Scientist: The target is the ArnR1-like winged helix-turn-helix domain-containing protein from Sulfolobaceae: MRLPTLSVESSMTEIVSAKYKFLILLYQLGGEASWSEIFYKWRTSEISRYADELIAKGLVTDKWEKTKRIFQLTEKGNALVLKILEIENMVAQ

The starting nanobody, numbered sequentially, is: EVQLQESGGGLVQAGGSLRLSCAASGSILSKNLTGWYRQAPGKQREVVAVINRSGNTGYVDSVKGRFTISRDNAKNTVYLQMNSLKPEDTAVYYCNVKYVRSFGRQEWGKGTLVTVSS

Predicted structure:
């Protein structure tokens, strides 16, 4: 049986999903980055899966330039990132 | 070394409009994360609006629908069109660039004062 604190931390990790890390990283890269640029900063095999989920929710779009897949934050994606960063700032105070 | 220069601040009645400009001394705005921030006396500096390398924008809720950020790459200038101004918009407005290839490196302008009278 998990201790209440450990269980809460595990749930918070799942709630703060890797998708939010994808959004924050994409924002830090200027709101536009290639698959390779993201992979260089975050070595995960799940990049395409996270991107596809975020695209389905209208937070990210993609385009292809030759063989490169390029991701872009949408206006909705930017707004969500700004809210996440505001929350992070409040917690850090 | 790049410099950012804001202009267009001033005194305006509530409900009025202002357009802020931020001119960069180099071609860096389209390559990085650019934004407008503001700081009211005694308060922390807060983000107002951002524009990505791709040109996509983002706004905090308090200004959404009233403020518009835009960029003219040929003039190396970013703008903030502020409509339906309220007294709570009174602040010093700062232009900011965050370098995407040098995490933590950023440039700030000197700021321009916006005062909104009731």
């Amino acid at each position: 049986m998990r201790l209440p604190t450990l269980s809460v931390e595990s749930s918070m990790t799942e709630i703060v999903s890797a998708k939010y890390k994808f959004l924050i990283l994409l924002y830090q890269l200027g709101g536009e980055a290639s698959w390779s640029e993201i992979f260089y900063k975050w070595r995960t095999s799940e990049i395409s899966r996270y991107a596809d989920e975020l695209i389905a929710k209208g937070l990210v779009t993609d385009k292809w330039e030759k063989t490169k897949r390029i991701f872009q934050l949408t206006e909705k994606g930017n707004a969500l990132v700004l809210k996440i960063l505001e929350i992070e700032n409040m917690v850090a105070q | 070394e790049v410099q950012l220069q804001e202009s267009g601040g001033g005194l305006v009645q509530a409900g009025g409009s202002l357009r802020l400009s931020c001119a960069a001394s180099g071609s860096i705005l389209s390559k990085n994360l650019t934004g407008w921030y503001r700081q009211a006396p005694g308060k922390q500096r807060e983000v107002v609006a951002v524009i990505n390398r791709s040109g996509n924008t983002g706004y905090v809720d308090s200004v959404k629908g009233r403020f518009t950020i835009s960029r003219d790459n040929a003039k190396n200038t970013v703008y903030l069109q502020m409509n339906s101004l309220k007294p709570e918009d009174t602040a010093v407005y700062y232009c900011n660039v965050k370098y995407v290839r040098s995490f933590g490196r950023q440039e700030w302008g000197k700021g321009t004062l916006v005062t909104v009278s009731s």

All structures and binding outcomes here are computed, not measured.

What happens with Val50→Tyr/Arg53→Gly/Asn56→His in the binder's CDR2?

Colleague: Val50 rests against target Leu82, Arg53 hydrogen-bonds to the backbone of target Gly30 and Glu32, and Asn56 to target Leu73 and Asn78. The result is a large predicted loss, with no reliable binding pose. Tyrosine may crowd the valine's space, and glycine may loosen the loop.

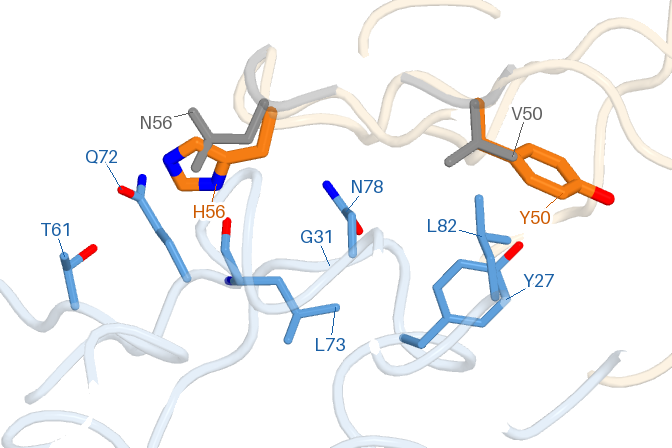
Val50→Tyr and Asn56→His near target Tyr27, Leu73, Asn78 and Leu82, with old side chains gray, new ones orange and target residues blue. Each close-up shows one of several predicted models, with close polar atoms joined by dashes; the text follows the consensus of the predictions, so the two can differ.

Scientist: And Leu33→Asp/Asn52→Leu/Gly58→Tyr?

Colleague: Leu33, in CDR1, lies against target Tyr27. In CDR2, Asn52 touches target Gly30 and Gly31 and hydrogen-bonds to Asn78, while Gly58 grazes target Asn78 and Leu82. The predicted effect is strongly negative, and the placement is uncertain. Aspartate probably suits an aromatic neighbour poorly, and leucine cannot make the asparagine's side-chain hydrogen bond.

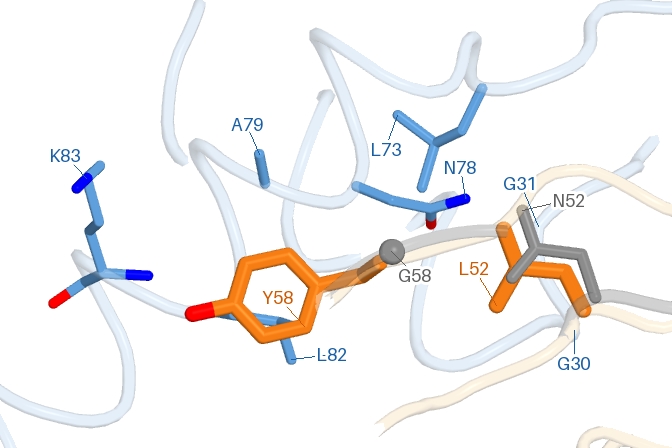
Asn52→Leu and Gly58→Tyr near target Gly30, Gly31, Asn78 and Leu82.

Scientist: What about Ser54→Gly/Gly58→Glu/Val100→Leu?

Colleague: Besides Gly58's light contact, Ser54 in CDR2 touches target Gln72, and Val100 in CDR3 touches target Leu29. This is a predicted loss. Glu58 reaches target Tyr27, Asn78 and Leu82, and Leu100 reaches target Gln28, Leu29 and Lys41. But the binder shifts, Gly54 has no lasting contact, and binder Asn52 and Arg53 lose hydrogen bonds, which may outweigh the added packing.

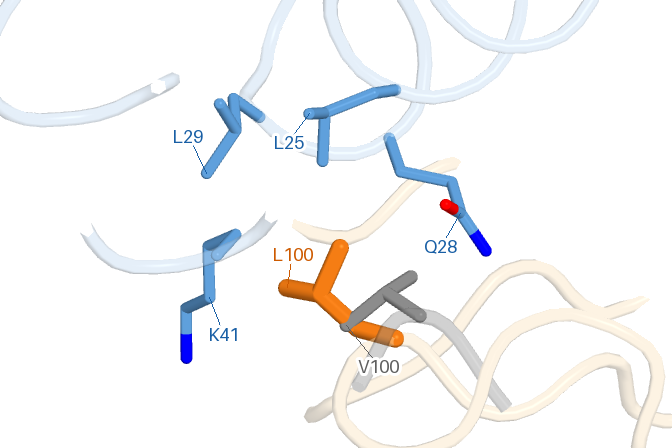
Val100→Leu near target Gln28, Leu29 and Lys41.

Scientist: How does Leu33→His/Asn52→Pro/Arg101→Lys do?

Colleague: Leu33 and Asn52 meet target Tyr27 and Asn78 respectively, while Arg101 in CDR3 has no stable partner. A large predicted loss follows, without a trustworthy pose. Proline restricts the backbone and removes a hydrogen-bonding group, so it is one plausible cause.

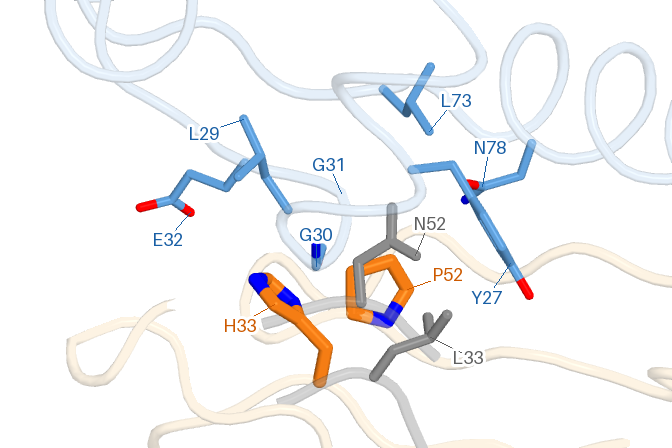
Asn52→Pro and Leu33→His near target Tyr27, Gly30, Gly31 and Asn78.

Scientist: And Ser54→Thr/Gly58→Asn?

Colleague: The serine sits by target Gln72, the glycine near target Asn78 and Leu82. The predicted effect is negative. Thr54 hydrogen-bonds to the backbone of target Gly30, and Asn58 to that of target Asn78. However, the pose moves and binder Asn52 loses its contacts, so the new bonds seem only to replace existing ones.

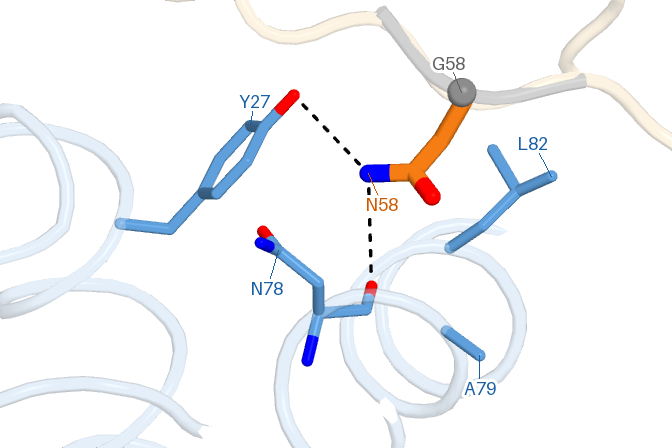
Gly58→Asn near target Tyr27, Asn78 and Leu82.

Scientist: What does Thr57→Leu/Gly58→Asp give?

Colleague: Thr57, beside the glycine in CDR2, hydrogen-bonds to target Glu75 and, through its backbone, to Asn78. The mutant shows a large predicted loss and no dependable pose. Leucine lacks threonine's hydroxyl, and aspartate may put a charge too near the target's hydrophobic Leu82.

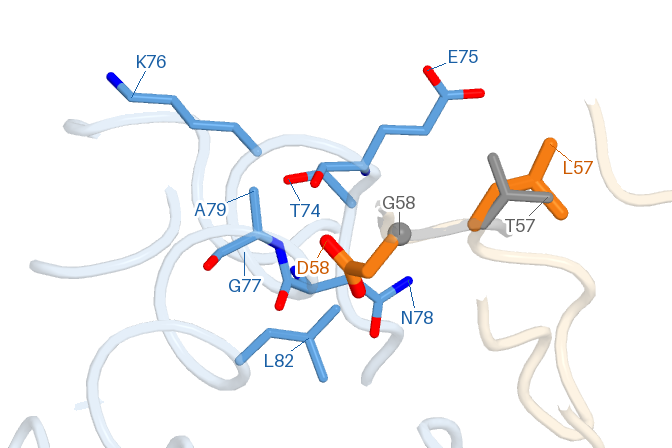
Gly58→Asp and Thr57→Leu near target Glu75, Asn78 and Leu82.

Scientist: And Ser54→Thr/Gly58→Tyr?

Colleague: These again replace the residues facing target Gln72 and the Asn78 helix. The predicted effect is strongly negative, with the pose unresolved. This differs from Ser54→Thr/Gly58→Asn only at position 58, so tyrosine fares worse than asparagine there, probably because its ring has too little room.

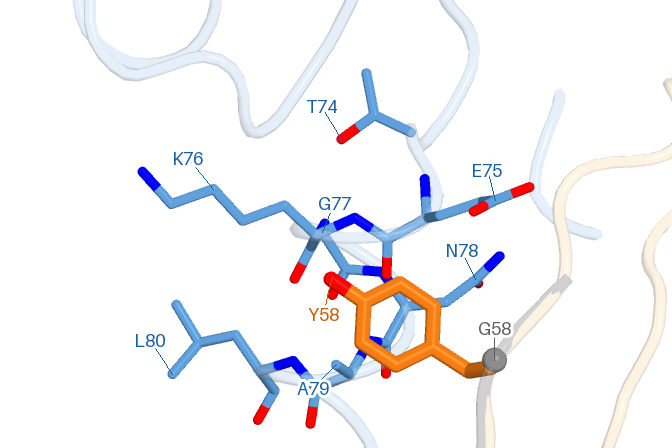
Gly58→Tyr near target Glu75, Asn78 and Ala79.

Scientist: What about Ile28→Thr/Leu29→Ser/Gln106→Glu?

Colleague: The binder's Ile28 and Leu29 are in CDR1 and Gln106 is in CDR3, and none has a lasting target contact. This brings a large predicted gain and becomes the best design so far. The new residues make no lasting contact either, but the pose shifts. Binder Tyr37 now hydrogen-bonds to target Tyr27, Leu33 touches target Gly30, and Arg53 forms a salt bridge with target Glu32, while Asn52 loses its contacts. The effect is presumably indirect, perhaps through loop shape, and no single substitution can be credited.

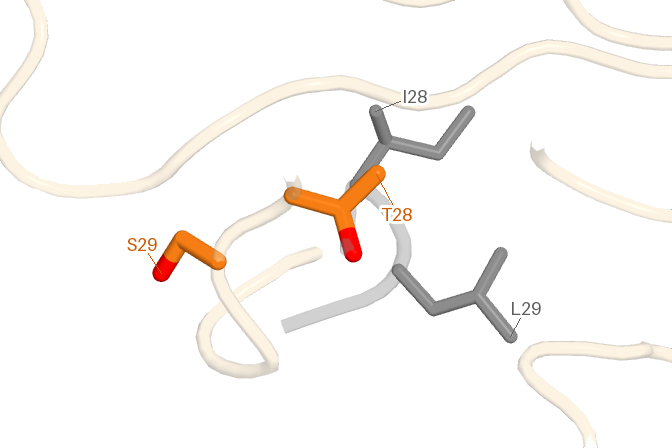
Ile28→Thr and Leu29→Ser, with no target residue close enough to draw.

Scientist: Building on that, what does Asn56→Tyr/Tyr99→Lys/Gly104→Glu do?

Colleague: Asn56 now hydrogen-bonds to target Glu75. In CDR3, Tyr99 brushes target Leu29, and Gly104 brushes target Gln28 and Leu29. The outcome is a predicted loss. Tyr56 spreads over target Thr61 and Gln72 through Glu75, Lys99 stays marginal, and Glu104 has no stable partner. The binder shifts, pulling its Leu33 off target Tyr27 and Gly30 and its Lys98 off target Gln28, which may cost more than the tyrosine adds.

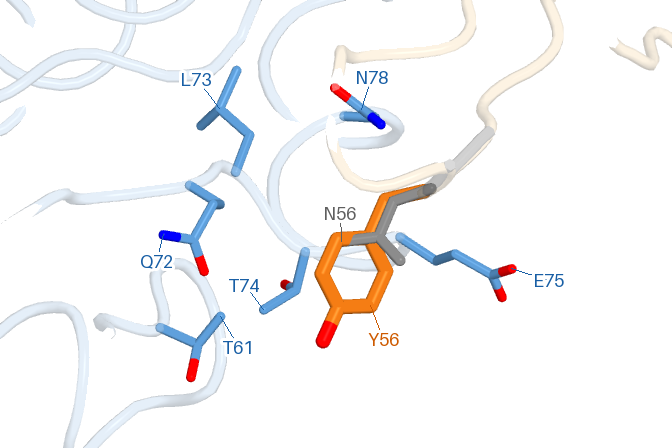
Asn56→Tyr near target Thr61, Gln72, Leu73, Thr74 and Glu75.

Scientist: And Thr34→Val/Arg53→Glu?

Colleague: Thr34 in CDR1 has no lasting contact, and Arg53 has its salt bridge with target Glu32. The predicted effect is positive, making this the best design so far. Neither new residue engages the target steadily, so the contacts don't explain it. The salt bridge appears dispensable, and valine might favor the local strand structure.

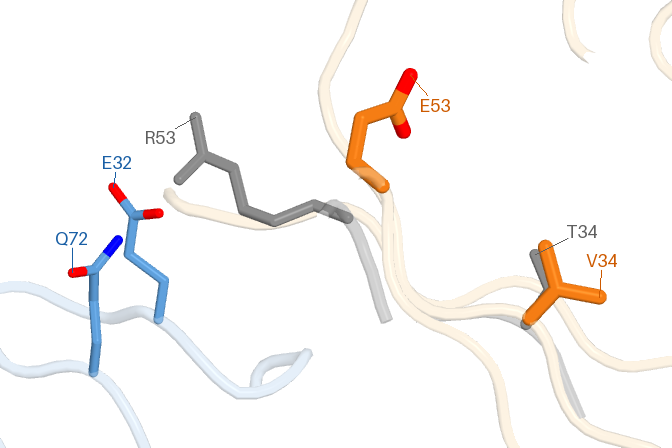
Arg53→Glu and Thr34→Val, with target Glu32 and Gln72.

Scientist: With those kept, how does Lys31→Arg/Arg101→Asn fare?

Colleague: Lys31 in CDR1 pairs with target Glu32. Arg101 now lies against target Ala33 and Ile70 and forms salt bridges with Glu32, Glu37 and Glu65, though target Lys68 is close. The mutant gives a large predicted loss. Arg31 keeps its salt bridge but approaches the like-charged target Lys63, and Asn101 only skims target Glu37. Asparagine is probably too short to span this acidic patch.

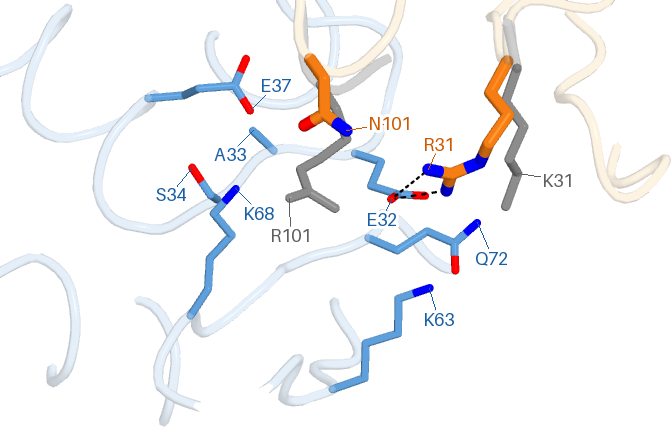
Arg101→Asn and Lys31→Arg near target Glu32, Glu37, Lys63 and Lys68.

Scientist: And Tyr59→Asp/Arg101→His?

Colleague: Tyr59 in CDR2 just reaches target Leu82, and Arg101 occupies the acidic patch. The predicted effect is neutral, so the best design so far stays. Asp59 remains peripheral. His101 hydrogen-bonds to target Glu32 and Glu37 and keeps the packing on Ala33 and Ile70. Binder Phe103 gains a backbone hydrogen bond to target Lys41, and binder Lys64 no longer sits near the like-charged target Lys83. Packing and hydrogen bonds may therefore stand in for salt bridges, although those other changes could be compensating.

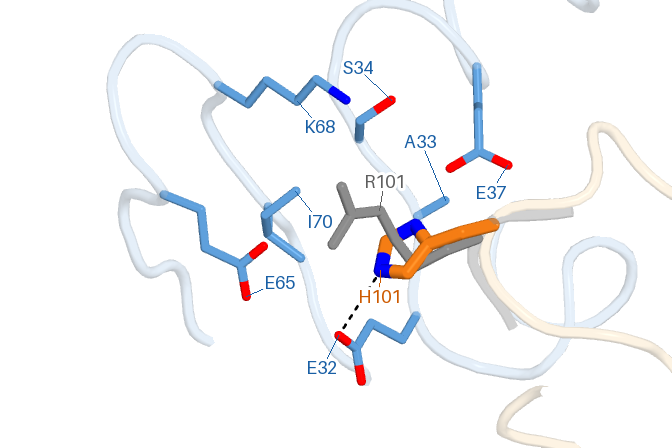
Arg101→His near target Glu32, Ala33, Glu37 and Ile70.

Scientist: What about Lys98→Gln/Arg101→Gln?

Colleague: Lys98 in CDR3 lies along target Tyr27, Gln28 and Gly30, and Arg101 bridges the target's glutamates. The predicted loss is large, and no pose is convincing. Glutamine may reproduce neither residue's fit, and the loop loses positive charge beside an acidic surface.

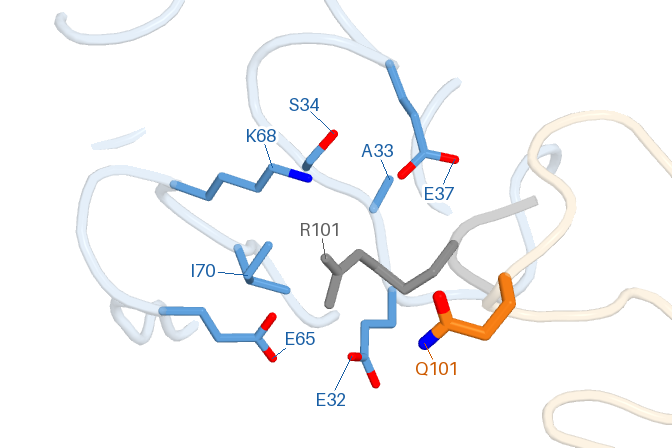
Arg101→Gln near target Glu32, Glu37, Glu65 and Ile70.

Scientist: And Leu33→Gly/Val100→Phe/Arg101→Lys?

Colleague: Leu33 covers target Tyr27 and Gly30, Val100 touches target Gly30 and Glu32, and Arg101 fills the acidic patch. The predicted effect is strongly negative. In a shifted pose, Gly33 loses target Tyr27, and Phe100 takes over the arginine's packing on target Glu32, Ala33 and Ile70. Lys101 touches target Glu37 but forms a salt bridge only with Glu65. Keeping the charge seems insufficient when the surrounding packing changes.

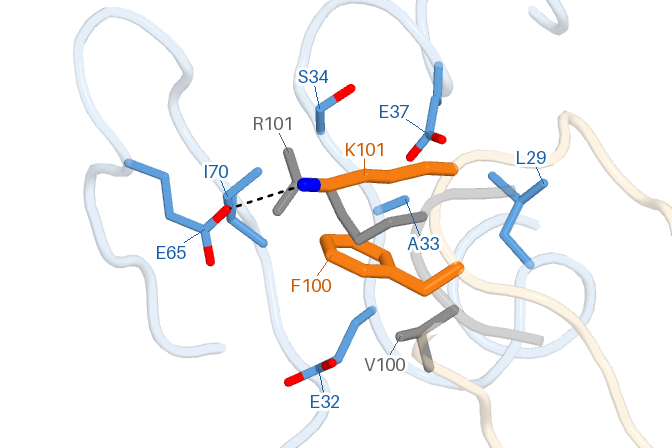
Arg101→Lys and Val100→Phe near target Glu32, Ala33, Glu37, Glu65 and Ile70.

Scientist: What happens with Asn56→Arg/Val100→Ile/Arg101→Ala?

Colleague: Asn56 rests on target Glu75, with Val100 and Arg101 on either side of the contact with target Glu32. A large predicted loss results, with no reliable placement. Alanine can neither reach nor hydrogen-bond to the target's glutamates, which is a likely contributor.

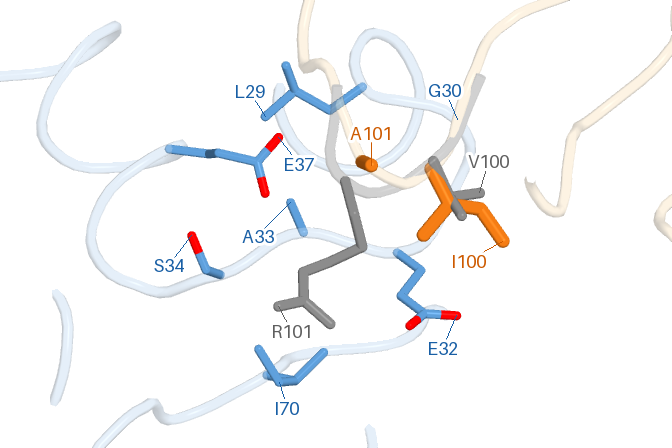
Arg101→Ala and Val100→Ile near target Gly30, Glu32, Glu37 and Ile70.

Scientist: And Leu33→Ile/Gly58→Ala/Arg101→Tyr?

Colleague: Leu33 meets target Tyr27 and Gly30, Gly58 skims target Asn78 and Leu82, and Arg101 holds the acidic patch. The predicted effect is strongly negative, and the binder docks differently. Ile33 touches target Tyr27 and Gln28, Ala58 touches target Leu82, and Tyr101 hydrogen-bonds to target Lys41. Leaving the acidic patch may be the main cost, though any of these substitutions could cause the move.

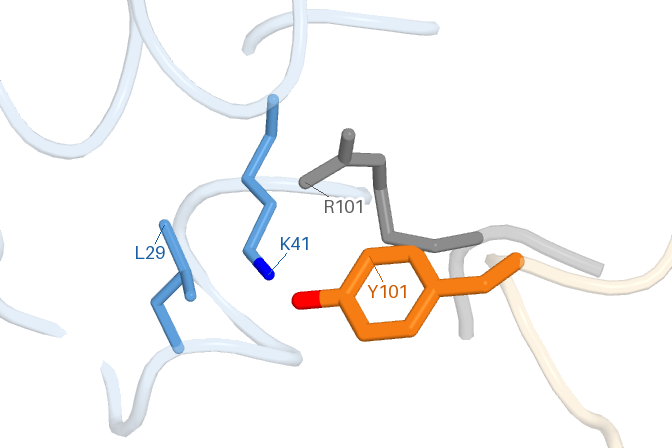
Arg101→Tyr near target Leu29 and Lys41.

Scientist: Which design is best overall?

Colleague: The one carrying Ile28→Thr/Leu29→Ser/Thr34→Val/Arg53→Glu/Gln106→Glu, a large predicted gain over the start with a confidently modelled interface: EVQLQESGGGLVQAGGSLRLSCAASGSTSSKNLVGWYRQAPGKQREVVAVINESGNTGYVDSVKGRFTISRDNAKNTVYLQMNSLKPEDTAVYYCNVKYVRSFGREEWGKGTLVTVSS

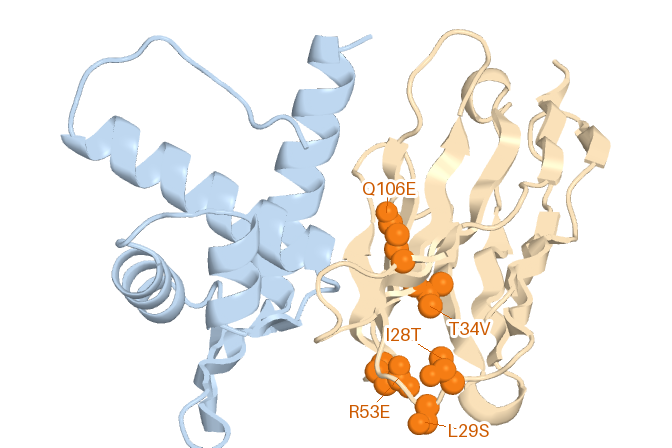
The final complex, with the target pale blue, the binder pale orange and side chains that differ from the start as orange spheres.

Scientist: What does this target want from a binder?

Colleague: The predictions favor a residue at binder position 101 that both packs on target Ala33 and Ile70 and bonds to the nearby glutamates. Arginine does this, and histidine appears workable. Binder Lys31 also pairs with target Glu32, the backbone at binder positions 102 and 103 bonds to target Glu37, and Phe103 lies against target Tyr40.

Around target Tyr27 and Gly30, they favor leucine at binder position 33, a hydrogen-bonding tyrosine at 37, a long lysine at 98 and a compact valine at 100. The target's Leu82 helix takes small hydrophobic residues, binder Val47 and Val50, with framework Asp61 pairing with target Lys83 and Glu46 hydrogen-bonding to target Asn89. Away from the interface, the favored design has small polar residues at binder positions 28 and 29.

The predictions argue against bulk at binder position 58, replacing binder Leu33, and side chains at 101 that give up the acidic patch. Most of that evidence comes from combined substitutions, so it is tentative for any single position. They also disfavor adding local contacts that displace the rest of the interface.